The starting design is a nanobody that sits against loops and a short strand of its target, a bulb-type lectin domain-containing protein from Kitasatospora. All structures here are predicted, and every verdict on binding is computed from them rather than measured.

Target sequence: MKNRIARTIRATVGVASVALAAALIPAGSASASANSFPYPNCSYDAGGFYFQHNNGVLMPGAAACTDKYELTLQNDGNLVLYNSSGSAIWSSQTWGHTPGSAFMQSDGNFVLYDNNHNALWSTSTWGNSGAWFFFQPDGNLVVYTGGNQFDPSGPIWSTGTYGK

Starting nanobody: EVQLVESGGGLVQPGGSLRLSCAASGRTSRNPLMGWFRQAPGKGRELVASIGGNPGNTYYPDSVEGRFTISRDNAKRMVYLQMNSLRAEDTAVYYCAARLYDDSGTPTDYWGQGTQVTVSS

In silico complex, binder last:
């Protein structure tokens, strides 16, 4: 399949609007004390980061971090999860591209696009409207179909990287 | 430790409004995930609103969507729950909660003592 997942959903104008709104959240200043991270000026939240179709986008060169983990959309097009030792513990394996953004779509698919709006990678979780992507403080990335951050439910995709 | 103190509960008629407040104090340099829970007699404790730290995102179950609004003032370390169009089934003890994570990503939840809301006609 040639990165056409986004085309099925591209008629959803709300995807672009959500991305713009989320991109205005200040990402730029509060660094955690984790000095081994490749992007030490990450946007920090000890409770992790969640992405919904109407909230949250990861822009090129941006990093989100918890106390022990960092999720970065690198300028080489790779989406990478680092631990506090600076080791890459997971990636989308999409280096060699100019990235556009990564966000949760209204169809429940979390997608990484290049700068021409071609899908580079996704969780392949379409068909799950209302699903949300959680970068958890334990180091796992998970797509849930229900619940909330206090009580997530219905996991349908994960990296399995908790505690790494 | 974090200490949470709720206020603003009371008796209200159906269709009325109340605003709950939660003052957070203690040793935290960060804006934790905050929530309002309620527990009616003979029932389990249920989440009725949550708000994230940064970026602050909100969640509401269907039972209160459109009637309840959570907000926070991080400078004052306050969290609020505005409750409108109250119904008899909203009668409960309301608890403020904070979720903090340790270095391993293990959550610890902190709870206030609760404030009674009674909707009676």
């Amino acid at each position: 399949m040639k990165n056409r997942i986004a085309r099925t959903i591209r008629a959803t104008v709300g995807v672009a609007s959500v991305a713009l709104a989320a991109a205005l959240i200040p990402a730029g200043s509060a660094s955690a004390s984790a000095n081994s991270f490749p992007y030490p000026n990450c946007s920090y939240d000890a409770g992790g980061f969640y992405f919904q179709h109407n909230n949250g986008v990861l822009m090129p060169g941006a990093a989100a971090c918890t106390d022990k983990y960092e999720l970065t959309l690198q300028n080489d097009g790779n989406l990478v999860l680092y631990n506090s030792s600076g080791s890459a513990i997971w990636s989308s394996q999409t280096w060699g591209h100019t990235p556009g953004s990564a966000f949760m779509q209204s169809d429940g698919n979390f997608v990484l696009y290049d700068n021409n709006h071609n899908a580079l990678w996704s969780t392949s979780t379409w068909g799950n409207s209302g699903a949300w992507f959680f970068f958890q403080p334990d180091g796992n990335l998970v797509v849930y179909t229900g619940g909330n951050q206090f009580d997530p439910s219905g996991p349908i995709w994960s990296t399995g990287t908790y505690g790494k | 430790e974090v200490q949470l103190v709720e206020s603003g509960g009371g008796l209200v008629q159906p269709g009325g409004s109340l605003r709950l407040s939660c003052a957070a104090s203690g040793r935290t340099s960060r804006n934790p995930l905050m929530g309002w829970f309620r527990q009616a007699p003979g029932k389990g404790r249920e989440l009725v609103a949550s708000i994230g730290g940064n970026p602050g995102n909100t969640y509401y179950p269907d039972s209160v969507e459109g009637r309840f609004t959570i907000s926070r003032d991080n400078a004052k370390r306050m969290v609020y729950l505005q409750m409108n169009s109250l119904r008899a089934e909203d009668t409960a003890v309301y608890y403020c909660a904070a979720r903090l994570y340790d270095d391993s990503g293990t959550p610890t939840d902190y709870w206030g003592q609760g404030t009674q809301v009674t909707v009676s006609s």

Numbering is sequential along each chain and follows no antibody scheme. The binder's L33, F37, L47, S50 and R99 gather around target F150. In CDR1, R30 forms a salt bridge with target D67. CDR2 meets target D45, Y50 and N148, while CDR3 reaches target G47, K68 and P137. Each design is made from the best sequence so far, called the parent sequence.

## Design 1: G52W, P55T, Y101W and G105S

In CDR2, G52 and P55 have no stable partners. In CDR3, Y101 rests on target G47 and P137, and G105 grazes target P137 and D138. Modeling suggests that, upon these replacements, the binder loses much of its affinity. No reliable pose emerges, so contacts cannot identify a culprit, and the parent sequence stands.

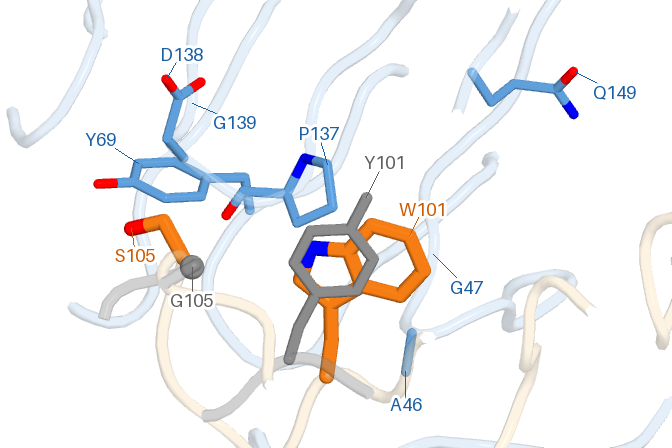
Y101W and G105S near target G47, P137 and D138, with old side chains gray, new ones orange and target residues blue. Throughout, dashed lines are the polar contacts of just the one model drawn; the text follows the consensus of the predictions, so the two can differ.

## Design 2: N57Q and T58S

In CDR2, N57 lies against target Y50, which T58 only brushes. Due to these replacements, the predicted interaction is reinforced, and both are kept.

In a shifted pose, Q57 still touches target Y50 and hydrogen-bonds to target D45 and the backbone of G48 and Y50. The backbone of binder S58 also bonds to target Y50, and binder N54 settles against target D45. Glutamine's extra methylene plausibly brings its amide within reach of new partners, although this design does not separate the replacements.

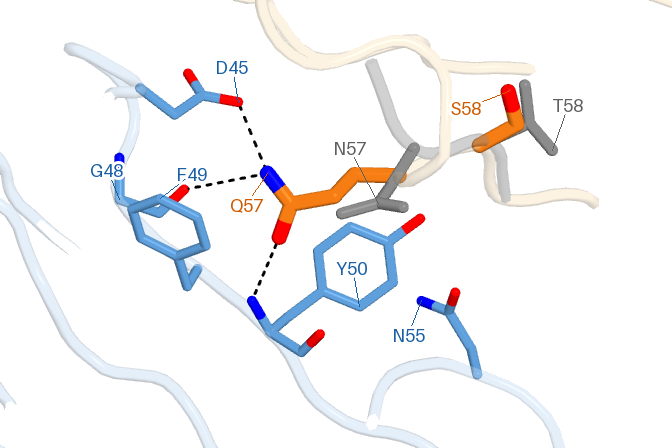
N57Q and T58S beside target D45, G48 and Y50.

## Design 3: R99S

R99 in CDR3 leans on target F150 and hydrogen-bonds to the target backbone at Q149 and F150. Compared with the parent sequence, R99S produces far looser predicted binding and is dropped. The binder cannot be placed with confidence. Serine is probably too short either to cover the ring or to reach that backbone.

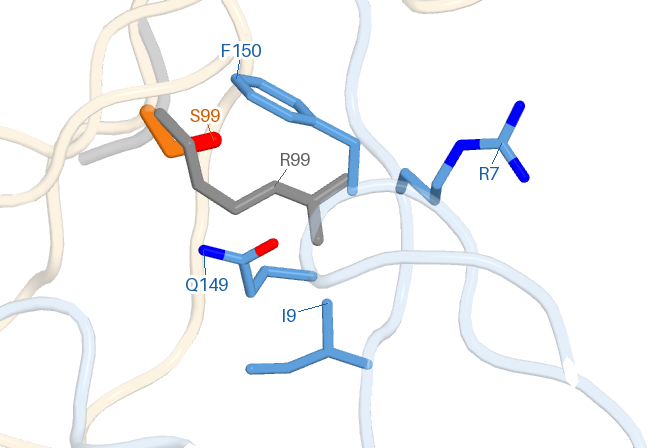
R99S near target Q149 and F150.

## Design 4: T108L

T108 in CDR3 makes no lasting contact with the target. T108L is predicted to weaken binding and is not kept. Leucine finds no partner either, but the pose moves and binder N54 loses its packing against target D45. Local contacts do not explain the movement.

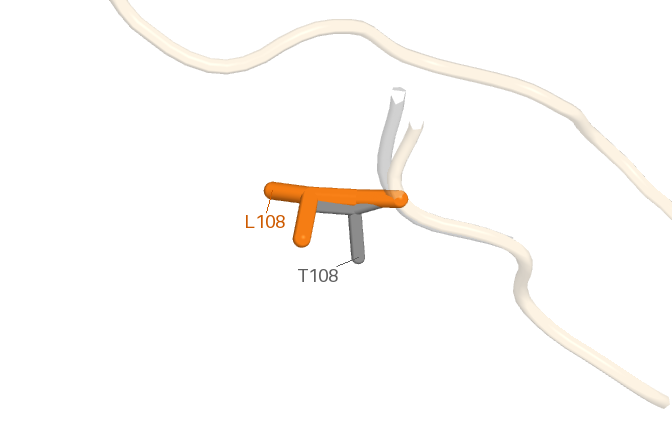
T108L, with no target residue close enough to draw.

## Design 5: G53H and R99Y

The backbone of G53 in CDR2 hydrogen-bonds to target D45, while R99 holds target Q149 and F150. Modeling suggests that the binder loses substantial affinity upon this pair of replacements, so the parent sequence stays. There is no dependable pose to inspect. Losing arginine is a reasonable suspect, given R99S, but G53H may contribute.

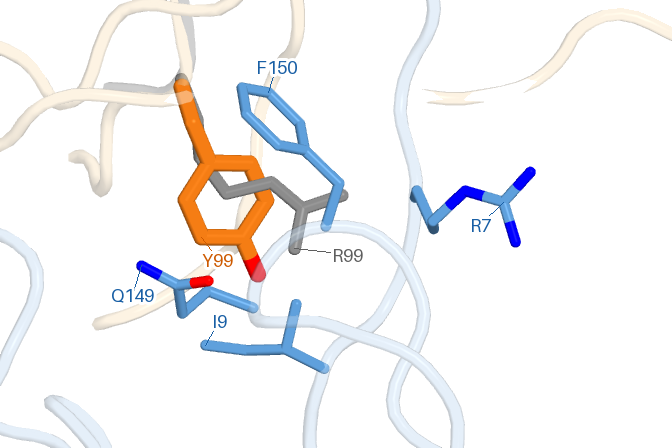
R99Y near target R7, Q149 and F150.

## Design 6: Y101L and T108E

Binder Y101 spreads across target I9, A46, G47 and P137, whereas T108 has no regular partner. Due to these replacements, the modeled interaction is severely undermined, and neither is retained. The pose is uncertain. Leucine may cover this patch less well than a flat ring, but the new charge at 108 could also matter.

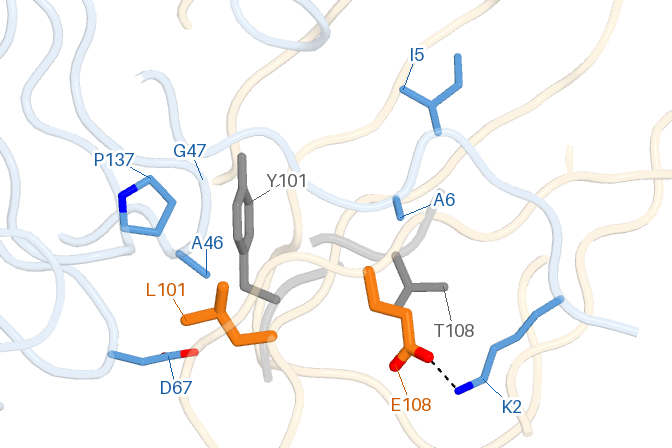
Y101L and T108E with target K2, A46, G47 and P137.

## Design 7: G56S

G56 in CDR2 just grazes target N55. Compared with the parent sequence, G56S produces tighter predicted binding and is carried forward. The pose shifts, yet serine touches target N55 just as lightly, so contacts do not account for the gain. One possibility is that replacing a flexible glycine steadies the loop.

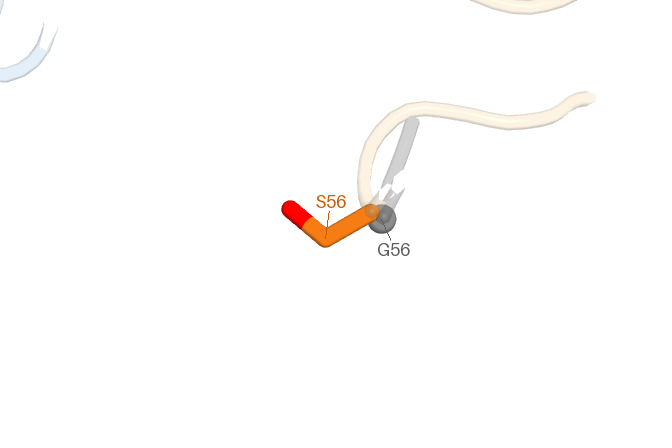
G56S, with no target residue near enough to show.

## Design 8: Q57N

Binder Q57 now rests on target F49 and hydrogen-bonds to target D45 and the backbone of G48 and Y50. Returning it to asparagine is predicted to weaken binding, so glutamine stays.

N57 lies against target Y50 and keeps the bond to G48, but loses those to D45 and Y50. Since both side chains end in an amide, this isolated replacement points to reach as glutamine's advantage.

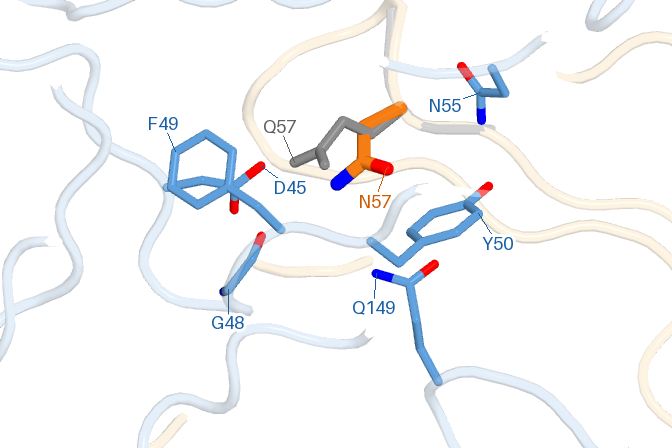
Q57N beside target D45, G48, F49 and Y50.

## Design 9: Q57I and Y59F

Binder Q57 links target D45, G48 and Y50, and nearby Y59 rests on target N148. Modeling suggests a large loss of affinity upon these replacements, and both are discarded.

The binder shifts, with I57 against target Y50, Q52 and N55, and F59 against target Q52, W132, N148 and Q149. The amide's hydrogen bonds vanish, as do those from binder G53 to target D45 and from binder R99 to target Q149. Binder D103 also approaches the like charge of target D67. The new packing apparently cannot repay these polar costs.

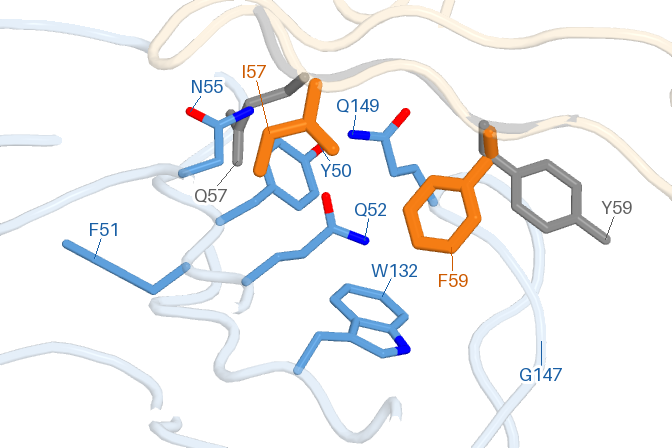
Q57I and Y59F among target Y50, Q52, W132 and Q149.

## Design 10: L33F, S50A, Y59F and A97F

Binder L33, S50 and A97 all touch target F150, with S50 also hydrogen-bonding to target Q149. Binder Y59 meets target N148. Together, the replacements are predicted to weaken binding greatly, and none is kept. No trustworthy pose results. New rings at 33 and 97 may crowd the space that target F150 occupies, though no replacement is tested alone.

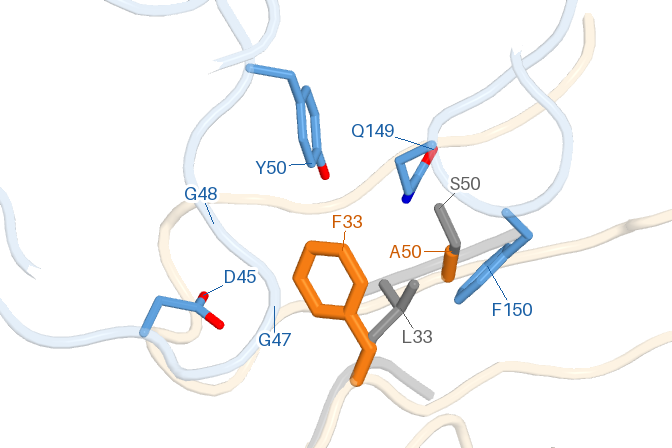
L33F and S50A near target Q149 and F150.

## Design 11: N31S and G53Y

N31 in CDR1 has no stable contact, and binder G53 bonds through its backbone to target D45. Upon these replacements, the modeled binder loses affinity, and the parent sequence remains.

S31 brushes target A46, while Y53 preserves the backbone bond and lies against target Y44 and D45. However, binder Q57 loses its bonds to target D45 and G48, suggesting that the added contacts come at a neighbor's expense.

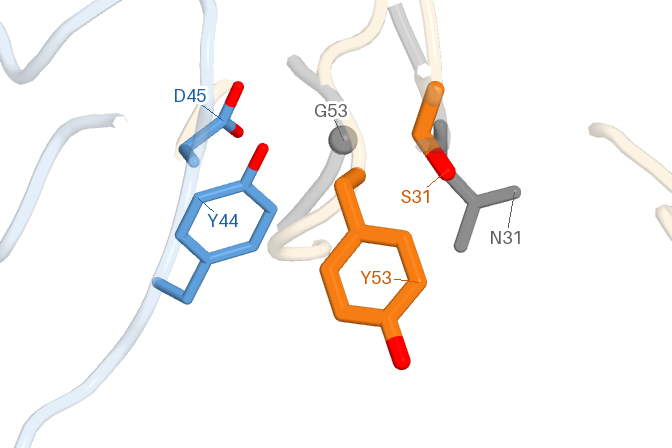
G53Y and N31S with target Y44 and D45.

## Design 12: S58T and R99K

The backbone of binder S58 bonds to target Y50, and R99 engages target Q149 and F150. Due to these replacements, the computed interaction is reinforced, and both enter the parent sequence.

T58 adds a backbone bond to target N55. K99 gives up the bond to target Q149 but keeps the packing and backbone bond at F150. A long, positively charged hydrogen-bond donor seems sufficient here, though neither replacement can claim the gain alone.

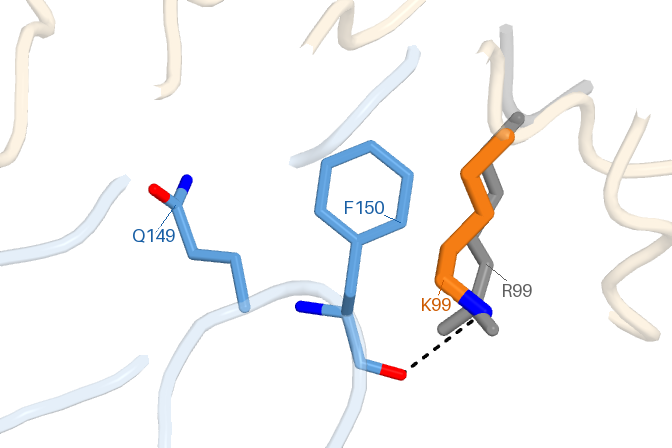
R99K beside target Q149 and F150.

## Design 13: R30L, L33Y, S56R and Y59R

Binder R30 pairs with target D67 and hydrogen-bonds to target Y44, while L33 covers target Q149 and F150. Binder S56 skims target N55, and Y59 touches target N148. Compared with the parent sequence, these replacements produce much looser predicted binding and are dropped. The pose is unresolved, leaving the lost salt bridge and crowding near target F150 as conjectures.

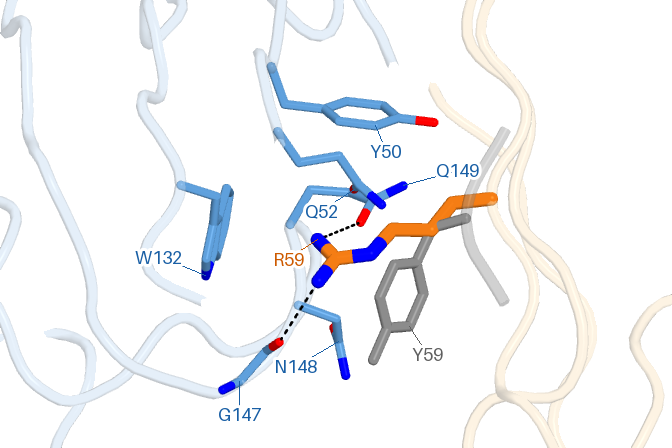
Y59R near target Y50, Q52, W132 and N148.

## Design 14: N31D, Y59A, K99R and P107Y

Binder N31 and the CDR3 residue P107 lack steady partners, Y59 rests on target N148, and K99 holds target F150. The combination is predicted to strengthen binding and becomes the parent sequence.

In the shifted pose, D31 remains unengaged, A59 lightly touches target Y50, Q52 and Q149, and R99 makes the same contacts as lysine. Y107 lies against target R7, a pairing that suits an aromatic ring. Binder Y101 gains contact with target A46, and D103 with target D67 and K68. Broader CDR3 contact may explain the gain, which belongs to the set as a whole.

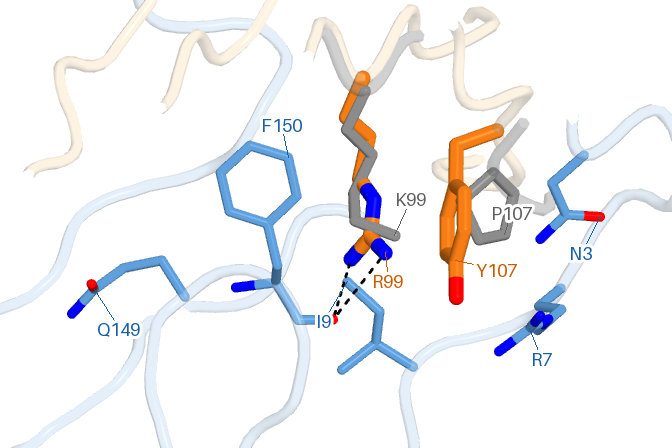
K99R and P107Y with target R7, Q149 and F150.

## Design 15: R99L and Y110P

In CDR3, R99 covers target F150 and bonds to its backbone, and Y110 lies along target K2. Modeling suggests that affinity falls sharply upon these replacements, and neither is kept.

L99 still touches target F150 but cannot supply the hydrogen bond, and P110 has no lasting contact. As the pose moves, binder T58 loses its bond to target N55, and Y101 and D103 lose their packing on target G47 and D67, respectively. Packing alone may be inadequate at 99, although proline could also distort the loop.

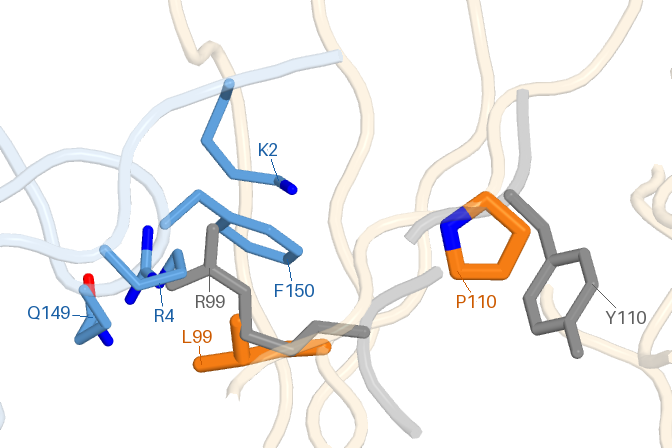
R99L and Y110P with target K2, R4 and F150.

## Design 16: S56Y and Y107W

Binder S56 grazes target N55, and Y107 rests on target R7. Due to these replacements, the predicted interaction is undermined, and the parent sequence stands.

Y56 still only grazes target N55, while W107 has no stable partner. The shifted pose also loses contacts between binder R30 and target A46, A97 and target F150, and S104 and target K68. The larger rings appear to disturb the fit without adding useful packing.

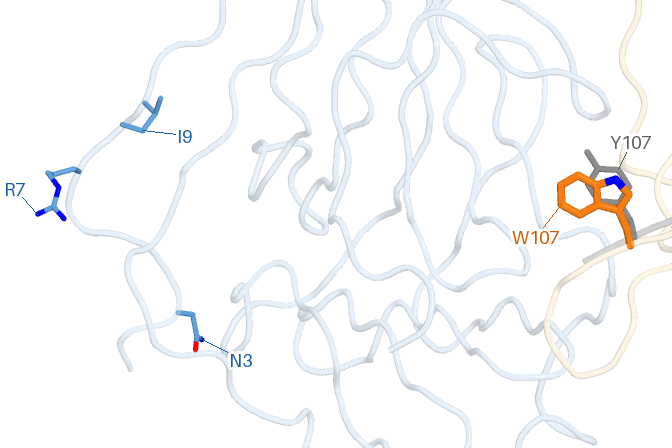
Y107W near target N3, R7 and I9.

## What the target wants

Design 14 is the best overall, with far stronger predicted binding than the starting design. It carries N31D, G56S, N57Q, Y59A and P107Y, while positions 58 and 99 are back to their original residues.

Final nanobody: EVQLVESGGGLVQPGGSLRLSCAASGRTSRDPLMGWFRQAPGKGRELVASIGGNPSQTAYPDSVEGRFTISRDNAKRMVYLQMNSLRAEDTAVYYCAARLYDDSGTYTDYWGQGTQVTVSS

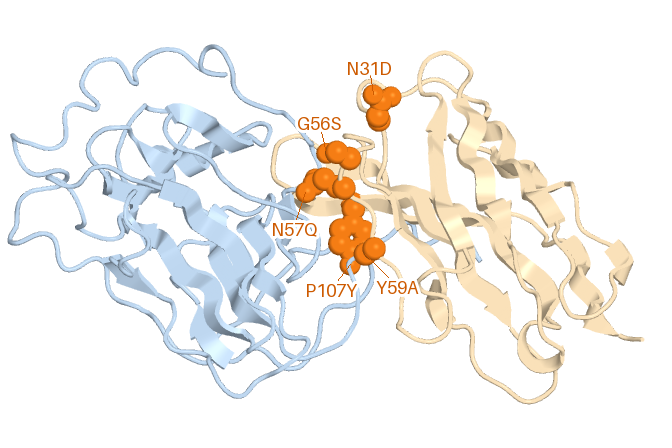
The whole final complex, with the target pale blue, the binder pale orange and side chains that differ from the start as orange spheres.

The predictions favor a pocket for target F150 built from binder L33, F37, L47 and A97, with S50 hydrogen-bonding to the adjacent target Q149. At binder position 99 they favor arginine or lysine, long enough to cover target F150 and bond to its backbone. In CDR2, they prefer serine at 56 and glutamine at 57, whose amide reaches target D45, G48 and Y50, supported by backbone bonds from binder positions 53, 54 and 58.

The best model also pairs binder R30 with target D67, and lays Y101 on target A46, G47 and P137, Y107 on target R7 and Y110 on target K2, though none of these is tested alone. Binder position 59 need not be aromatic.

The predictions argue most directly against shortening the side chain at 57 or 99, and against leucine at 108. With less certainty, because the replacements come in groups, they disfavor hydrophobic substitutes at 57 and 99, bulky residues at 53 and 56, and added rings in the pocket that receives target F150.